The target was a DUF86 domain-containing protein.

Target sequence: MDVERVKDKLSELQVYIAELNEDLPDAEDEYLEERLKRRACERTFQLACEDVLDICNLIIAGKGLGLPKDNRDAIQKLVDNKIISKKLGDRLENMVGFRNLLVHRYGKVDDSKAYHYLSEEISDLYEFAEIIGKLTFKE

Starting nanobody (numbered sequentially along the chain): EVQLVESGGGLVQPGGSLTLSCAASGFTSDILFMAWYRQAPGKKRELVAFIFSFGLAYYMDSVKGRFTISRDNAKNSVYLQMNSLRAEDTAVYYCAAGAEHERFPSWGQGTLVTVSS

Co-folded model of the target and the binder:
């Protein structure tokens, strides 16, 4: 496993988590009214998702788990090999789906639902970072 | 219930040092990260530093090299060593902790740091 690349990606993810904490308003009304904050949160979340997927792929390659078919399969390989729980894996797969919605703007994004989803996803990012960090920084 | 208790604030001259401490209690799940925020009068609250249980730390740019965050996982405590203090570091400092399965961090009541001649 390329431990140094994983550590670099975790450090980058940590910055994005910090930015999401700072930028995501405490109240839905503020999120709905503040277009600049919405764009910042959406972009930072996209970058955090990319780091999660990059980490998955680094682990898969380093542990020889076979080439993933797509992003969801990359997450599933970590679940199947008990690196992350099925519950966290399912939530991260939903995260990828939401990130795709934001990037491609498939239909109108419901900003109220997006606010609540982003609020919940910060905790999933923390959990992922904690699990991977314990594998890579304790050594 | 859940409590975060800050200590160590006070009045200090420019160039001086302070150590802030925060003890967390009442959490039923693992604490994933602990952090220090600050808020000066008339300004928005800003993240100063945070640290994961495995030791990876983040610092805002203006405090890098001057402040050090550390934590003691056995005591559920976080510390902020503040060196080379400047007038612009004057603020109320808040401890925060995020636990597994919680959407939002828990917050302490704050401790005032005043840097003045």
């Amino acid at each position: 496993m390329d431990v140094e690349r994983v550590k670099d990606k975790l450090s980058e993810l940590q910055v994005y988590i910090a930015e999401l904490n700072e930028d995501l308003p405490d109240a839905e009304d503020e999120y709905l009214e503040e277009r600049l904050k919405r764009r910042a949160c959406e972009r930072t979340f996209q970058l955090a998702c990319e780091d999660v997927l990059d980490i998955c792929n680094l682990i898969i390659a380093g542990k020889g788990l076979g080439l993933p078919k797509d992003n969801r399969d990359a997450i599933q390989k970590l679940v199947d090999n008990k690196i992350i729980s099925k519950k966290l894996g399912d939530r991260l797969e939903n995260m990828v789906g939401f990130r795709n919605l934001l990037v491609h703007r498939y239909g109108k994004v419901d900003d109220s639902k997006a606010y609540h989803y982003l609020s919940e996803e910060i905790s999933d990012l923390y959990e992922f970072a904690e699990i991977i960090g314990k594998l890579t920084f304790k050594e | 219930e859940v409590q975060l208790v800050e200590s160590g604030g006070g009045l200090v001259q420019p160039g001086g040092s302070l150590t802030l401490s925060c003890a967390a209690s009442g959490f039923t799940s693992d604490i994933l990260f602990m952090a220090w925020y600050r808020q000066a009068p008339g300004k928005k609250r800003e993240l100063v530093a945070f640290i994961f249980s495995f030791g990876l730390a983040y610092y805002m740019d203006s405090v890098k090299g001057r402040f050090t965050i550390s934590r003691d996982n056995a005591k559920n405590s976080v510390y902020l060593q503040m060196n080379s203090l400047r007038a612009e570091d004057t603020a109320v400092y808040y401890c925060a902790a995020g636990a597994e399965h919680e959407r939002f961090p828990s917050w302490g009541q704050g401790t005032l740091v005043t840097v003045s001649s």

All structures and binding effects described here were inferred by computation, and none was measured.

## Variant 1: G98→H

The mutation G98→H, in the binder's CDR3, was predicted to leave binding essentially unchanged. Glycine had no consistent contact with the target, whereas histidine reached target S123. Elsewhere, the backbone of binder S53 gained a hydrogen bond to target E130, but binder L32, R45 and L56 lost their respective contacts with target Y126, D26 and L10. Gains and losses may have cancelled, and the starting design was kept.

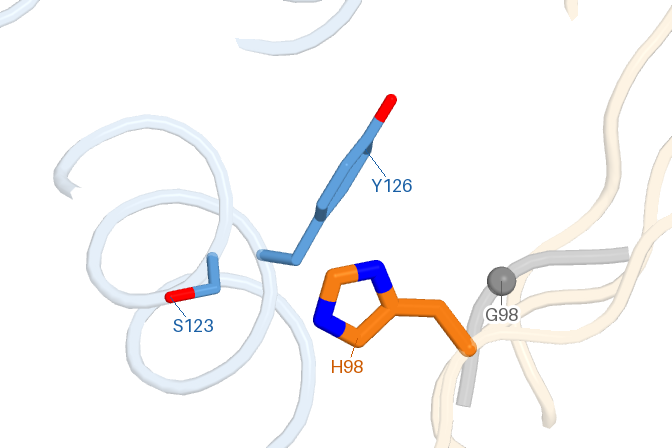
G98→H, with the old side chain in gray, the new one in orange, and target S123 and Y126 in blue. The close-ups each come from a single predicted structure, whose polar contacts are dashed; some don't hold up in repeat predictions, and the text doesn't count them.

## Variant 2: F54→R

In CDR2, F54→R was predicted to impair binding severely. The phenylalanine had lain along a target helix, against A129, E130, G133 and F137. Alanine and glycine leave room on a helix surface for a flat ring, and a flexible, charged arginine probably suited this largely nonpolar patch poorly. The variant could not be placed reliably on the target, so its contacts were unknown.

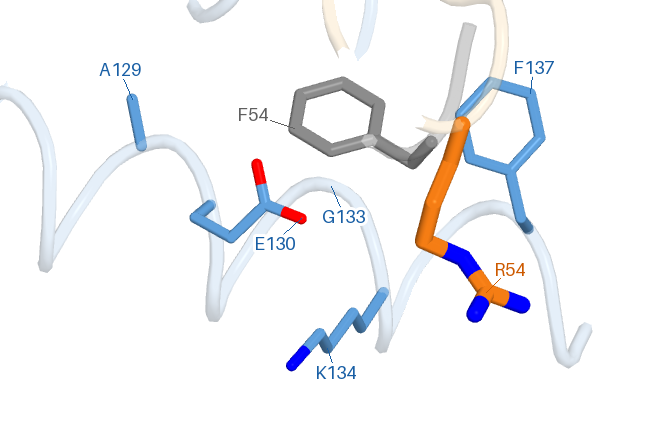
F54→R beside target A129, E130, G133, K134 and F137.

## Variant 3: F52→K

The nearby CDR2 mutation F52→K was far inferior by the score. Binder F52 had spanned target Q14, Y126 and A129, linking helical segments distant in sequence. With lysine, no dependable binding arrangement emerged. The likely cost was the loss of a broad aromatic surface, perhaps compounded by partly burying a charge.

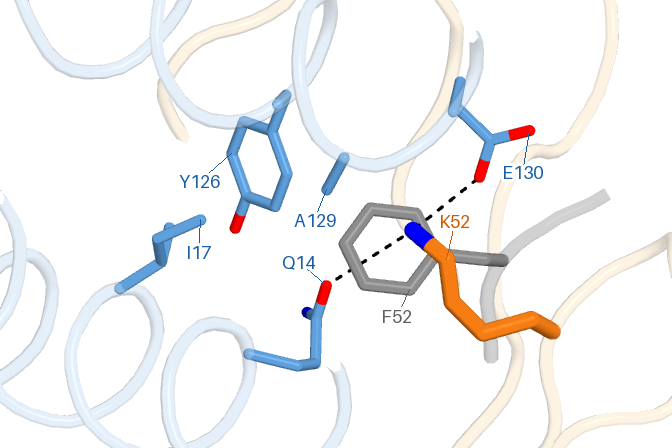
F52→K among target Q14, I17, Y126, A129 and E130.

## Variant 4: H101→G

Removing a CDR3 side chain with H101→G was predicted to improve binding. Histidine had hydrogen-bonded to target E127 through both side chain and backbone, while glycine only grazed it. Binder L32 also lost contact with target Y126, but hydrogen bonds appeared from binder Y37 to target N21, from binder Y58 to target E22, and from the backbone of binder S53 to target E130. A more flexible loop may have let the rest of the binding face settle. This became the best design so far.

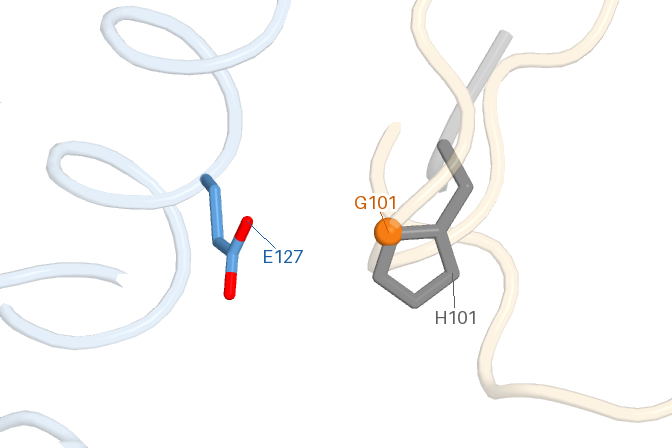
H101→G next to target E127.

## Variant 5: F33→I and F54→Y

Added to the G101 design, F33→I in CDR1 and F54→Y in CDR2 were together predicted to be highly damaging. Isoleucine still touched target Y126, as the phenylalanine had. Tyrosine hydrogen-bonded to the backbone of target A129 and lay against E130, G133, K134 and F137. Target Q14 lost its contact with binder F52 and exchanged a backbone hydrogen bond from binder L56 for one from A57, while binder F104 left target S119. This variant alone could not divide the cost between the mutations.

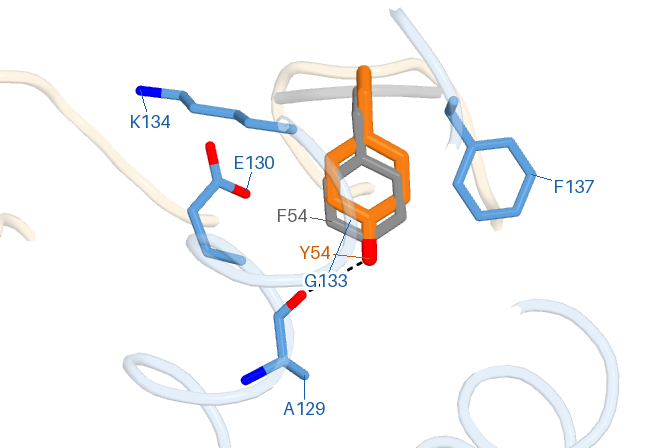
The F54→Y mutation of the pair, with target A129, E130, G133, K134 and F137.

## Variant 6: F54→Y

On its own, F54→Y was predicted to impair binding, though less than the pair had. The ring kept its contacts with target A129, E130, G133 and F137 and added the hydrogen bond to the A129 backbone, while binder F104 again left target S119. That bond may not have repaid the cost of stripping water from the hydroxyl. The comparison also suggested that binder I33 had added to the earlier loss.

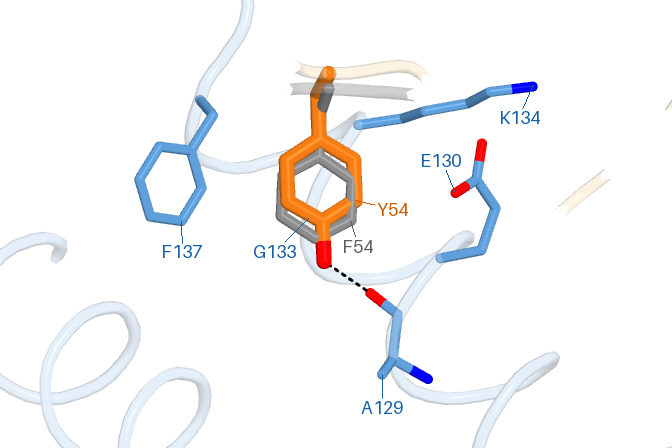
F54→Y against target A129, E130, G133, K134 and F137.

## Variant 7: A57→L and E100→Y

Combining A57→L in CDR2 with E100→Y in CDR3 gave a variant that was far inferior by the score. Binder A57 had only brushed target Q14, and binder E100 had sat near the like charge of target E127. Removing that repulsion might have been expected to help, but the complex could not be modelled with confidence. Either larger side chain could have been responsible, as neither was tested alone.

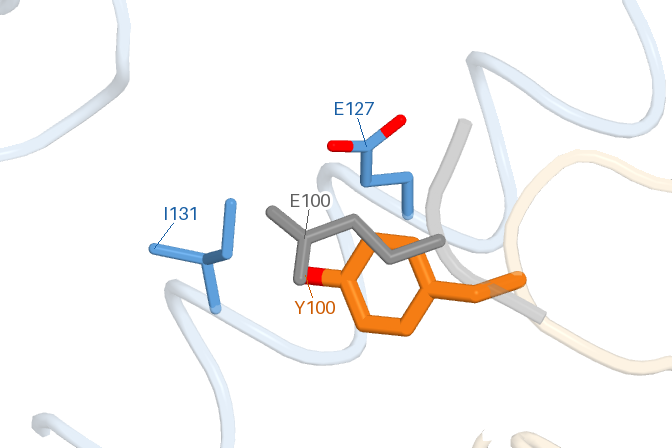
The E100→Y mutation of the pair, near target E127 and I131.

## Variant 8: S53→L

A large loss of binding was predicted for S53→L in CDR2. Serine had held target E130 with hydrogen bonds from both its hydroxyl and its backbone, and the leucine variant had no reliable placement. Leucine cannot offer a side-chain hydrogen bond to a carboxylate, and its bulk may also have kept the backbone from approaching.

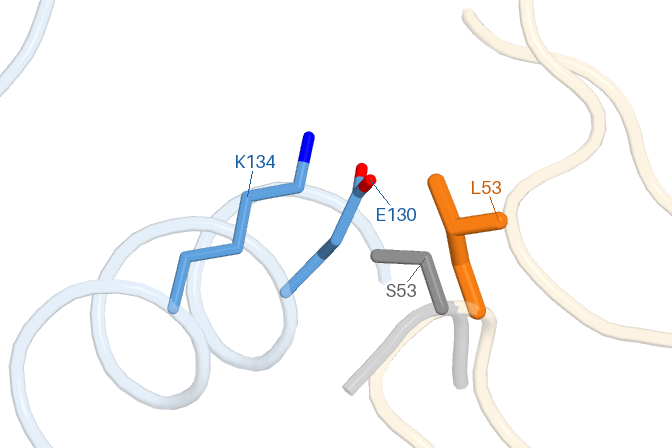
S53→L beside target E130 and K134.

## Variant 9: E102→N

The CDR3 mutation E102→N was predicted to be damaging. Both side chains made only glancing contact with target S123, so the local contacts did not explain the result. The backbone of binder G101 gained a hydrogen bond to target E127, while binder Y37, F50 and L56 lost their respective contacts with target N21, Y126 and F137. The effect may have been indirect, through the shape of the loop.

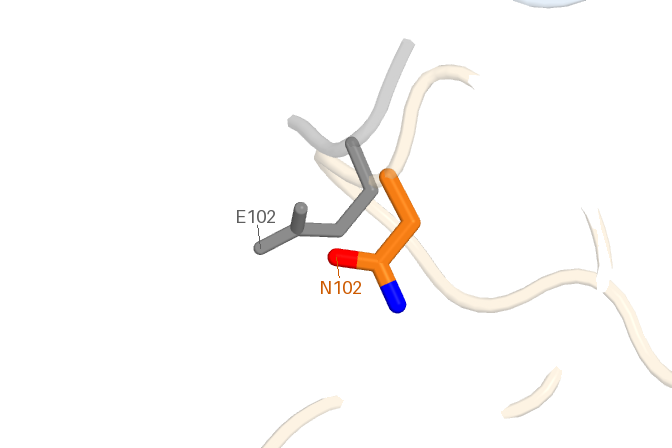
E102→N, with no target residue close enough to be drawn.

## Variant 10: L56→Q

With L56→Q in CDR2, the design was inferior by the score. Leucine had rested against target Q14 and F137 while its backbone hydrogen-bonded to Q14. Glutamine kept only the F137 contact. Binder F54 also lost contact with target A129, and binder Y58 lost its hydrogen bond to target E22. A polar amide was probably a poor substitute at the edge of this nonpolar patch.

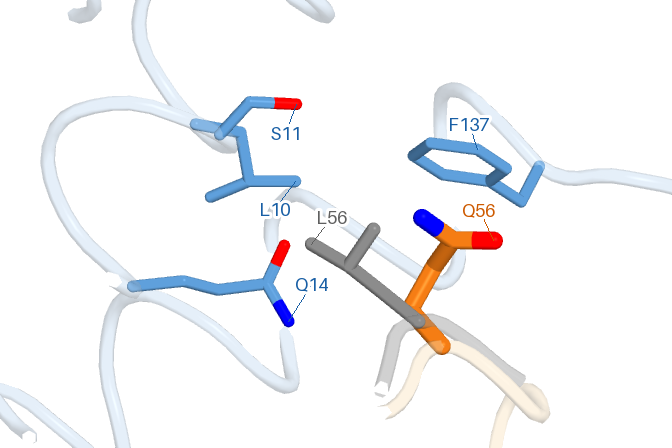
L56→Q among target L10, S11, Q14 and F137.

## Variant 11: F50→L

Shrinking a CDR2 side chain with F50→L was predicted to impair binding. The ring had reached target Q14, I17, A18 and Y126, whereas leucine touched only Y126. The backbone hydrogen bond from binder L56 to target Q14 disappeared too, as did the contact of binder F104 with target S119. Leucine apparently lacked the reach to cover both helical segments.

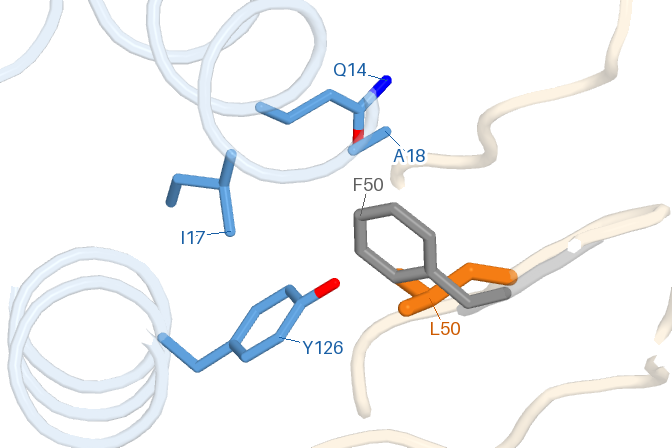
F50→L with target Q14, I17, A18 and Y126.

## Variant 12: F52→L

The same substitution further along CDR2, F52→L, was predicted to be severely damaging. In the best design so far, this ring contacted target Q14, Y126, A129 and E130, and with leucine no convincing complex was obtained. Since lysine and leucine both fared badly, charge alone could not be the explanation. The size and flatness of phenylalanine seemed to matter.

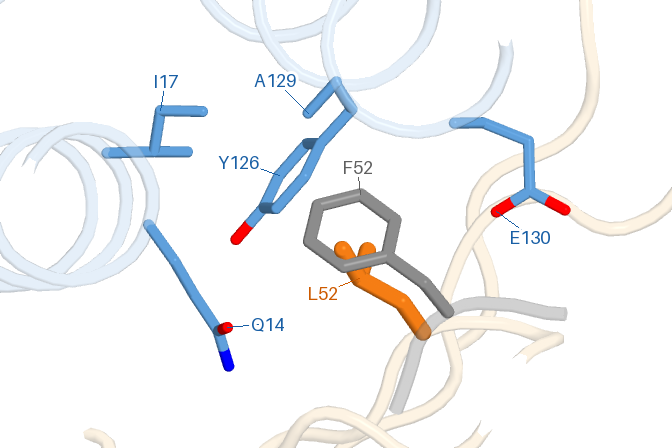
F52→L among target Q14, I17, Y126, A129 and E130.

## Variant 13: F54→H

The variant carrying F54→H was far inferior by the score. Histidine kept the contacts with target E130, G133 and F137, but replaced packing against A129 with a hydrogen bond to its backbone. The backbone of binder E102 also gained a bond to target S123. Arginine, tyrosine and histidine all brought polar groups to binder position 54, and their outcomes together suggested a preference for a wholly nonpolar ring.

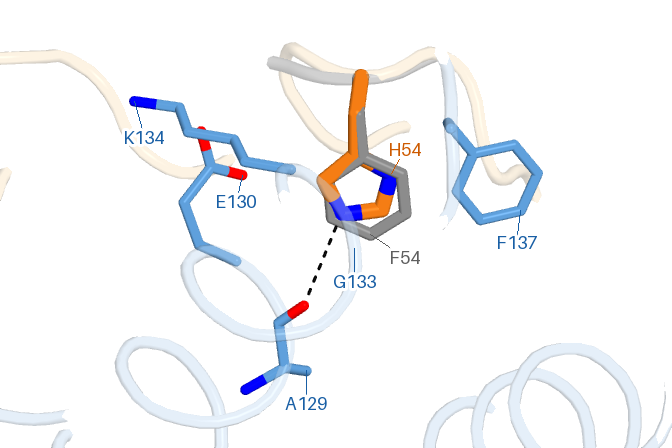
F54→H against target A129, E130, G133, K134 and F137.

## Variant 14: L56→I

Exchanging isomers with L56→I was predicted to impair binding greatly. Leucine had contacted target Q14 and F137 and made a backbone hydrogen bond to Q14, but the isoleucine complex was too uncertain to interpret. Because the two are similarly hydrophobic, shape was the likelier cause. Isoleucine branches next to the backbone and may have disturbed that hydrogen bond, which glutamine had also lost.

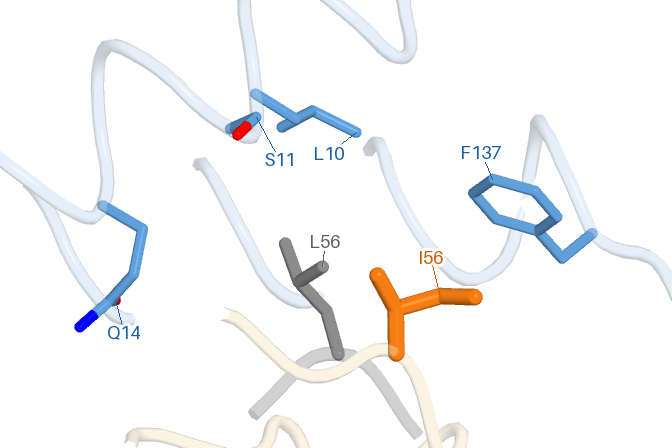
L56→I beside target L10, S11, Q14 and F137.

## Variant 15: L32→S

In CDR1, L32→S was predicted to be advantageous. Leucine had lain against target E127 and E130, and serine touched only E130. Binder E100 was no longer close to target E127 and formed a salt bridge with target K134, although binder F104 lost contact with target S119. The gain may have come from this better charge pairing, or from placing a polar residue beside an acidic surface. S32 joined G101 in the best design so far.

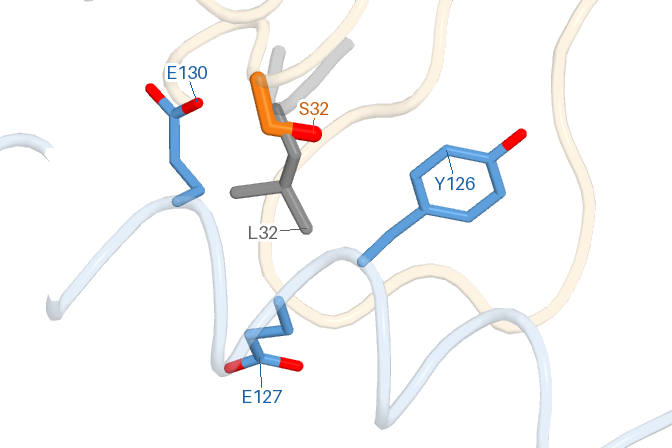
L32→S near target Y126, E127 and E130.

## Variant 16: G98→H

In the design carrying S32 and G101, G98→H was predicted to be damaging. Histidine again reached target S123, where glycine had made no lasting contact. The backbone of binder G101 gained a hydrogen bond to target E127, but binder R103 lost its bond to the backbone of target E120. Accommodating the ring may have shifted CDR3 unfavorably, and glycine was retained.

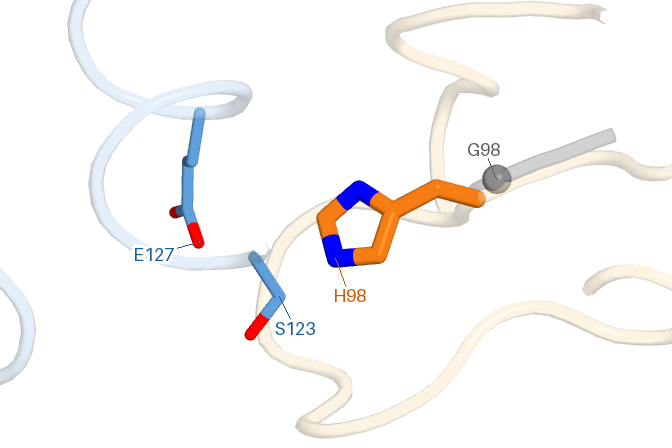
G98→H with target S123 and E127.

## Variant 17: S32→Y and F33→S

The adjacent CDR1 mutations S32→Y and F33→S were together predicted to improve binding. Tyrosine kept the contact with target E130 and added both packing and a hydrogen bond to E127, while the small serine still touched target Y126. The backbone of binder L47 gained a hydrogen bond to target E22, and binder F50 and L56 reached target I17 and L10, respectively. Binder F52 lost contact with target E130, and the salt bridge from binder E100 to target K134 disappeared.

Moving the aromatic bulk along by one position may have fitted the helix better, though neither mutation could be credited separately. Both were carried forward.

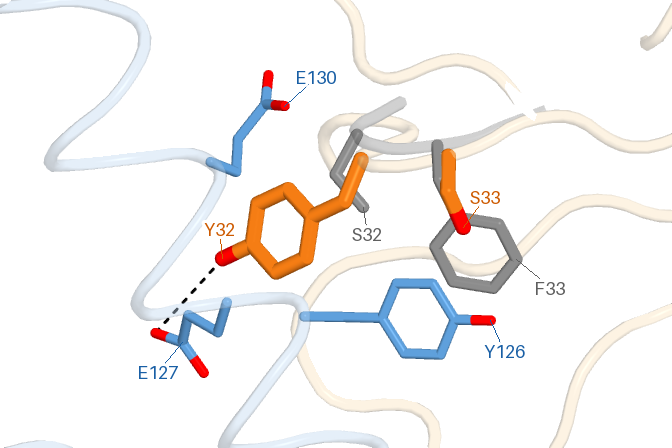
S32→Y and F33→S beside target Y126, E127 and E130.

## Variant 18: G98→H

With Y32, S33 and G101 in place, G98→H was superior by the score and was kept. Glycine had again lacked a stable contact, but this time histidine lay against target Y126 as well as S123. Binder Y32 also gained contact with target Y126, and binder F54 with target K134. Only binder positions 32 and 33 differed from variant 16, so the benefit depended on CDR1. Plausibly, removing the F33 ring had opened space for histidine beside target Y126.

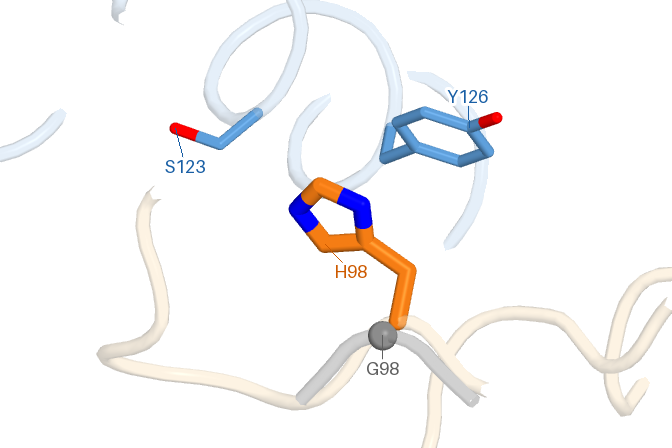
G98→H against target S123 and Y126.

## What the predictions favor

The best design overall was variant 18, which carried L32→Y, F33→S, G98→H and H101→G. It was far superior to the start by the score, and its interface was modelled with confidence.

Final sequence: EVQLVESGGGLVQPGGSLTLSCAASGFTSDIYSMAWYRQAPGKKRELVAFIFSFGLAYYMDSVKGRFTISRDNAKNSVYLQMNSLRAEDTAVYYCAAHAEGERFPSWGQGTLVTVSS

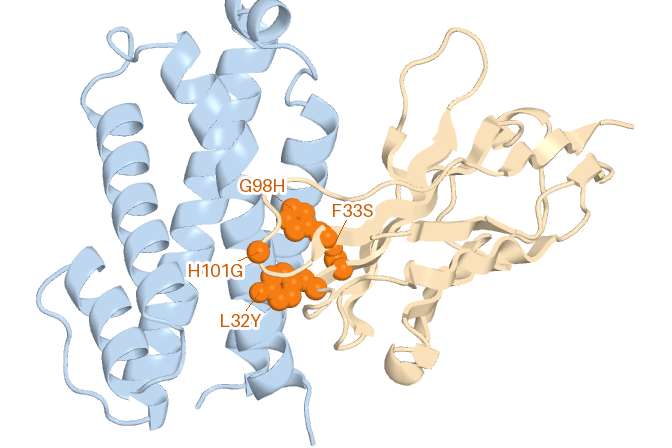
The whole final complex, with the target in pale blue, the binder in pale orange, and side chains that differ from the start as orange spheres.

The predictions favored an interface built around the binder's CDR2. It called for phenylalanines at positions 50 and 52 to span target Q14 and Y126, and another at 54 to cover the helix from target A129 to F137. Binder S53 supplied a small hydrogen-bonding partner for target E130, while binder L56 provided nonpolar packing and a backbone bond to target Q14. Binder L47 and Y58 extended the interface around target A18, and in the final design binder R103 paired with target D124 and binder F104 touched target S119, though these positions were never varied.

Around that core, the preferred binder combined tyrosine at 32 facing target E127 and E130, serine at 33 and glycine at 101. Histidine at 98 was favored only alongside that CDR1 pair.

The predictions argued against polar groups at binder position 54, even those that added a hydrogen bond, and against giving up the rings at 50 or 52. They also disfavored leucine at 53, glutamine or isoleucine at 56, asparagine at 102, and leucine at 57 combined with tyrosine at 100. Within CDR2, hydrophobicity alone appeared insufficient without a side-chain shape that matched the target's helices.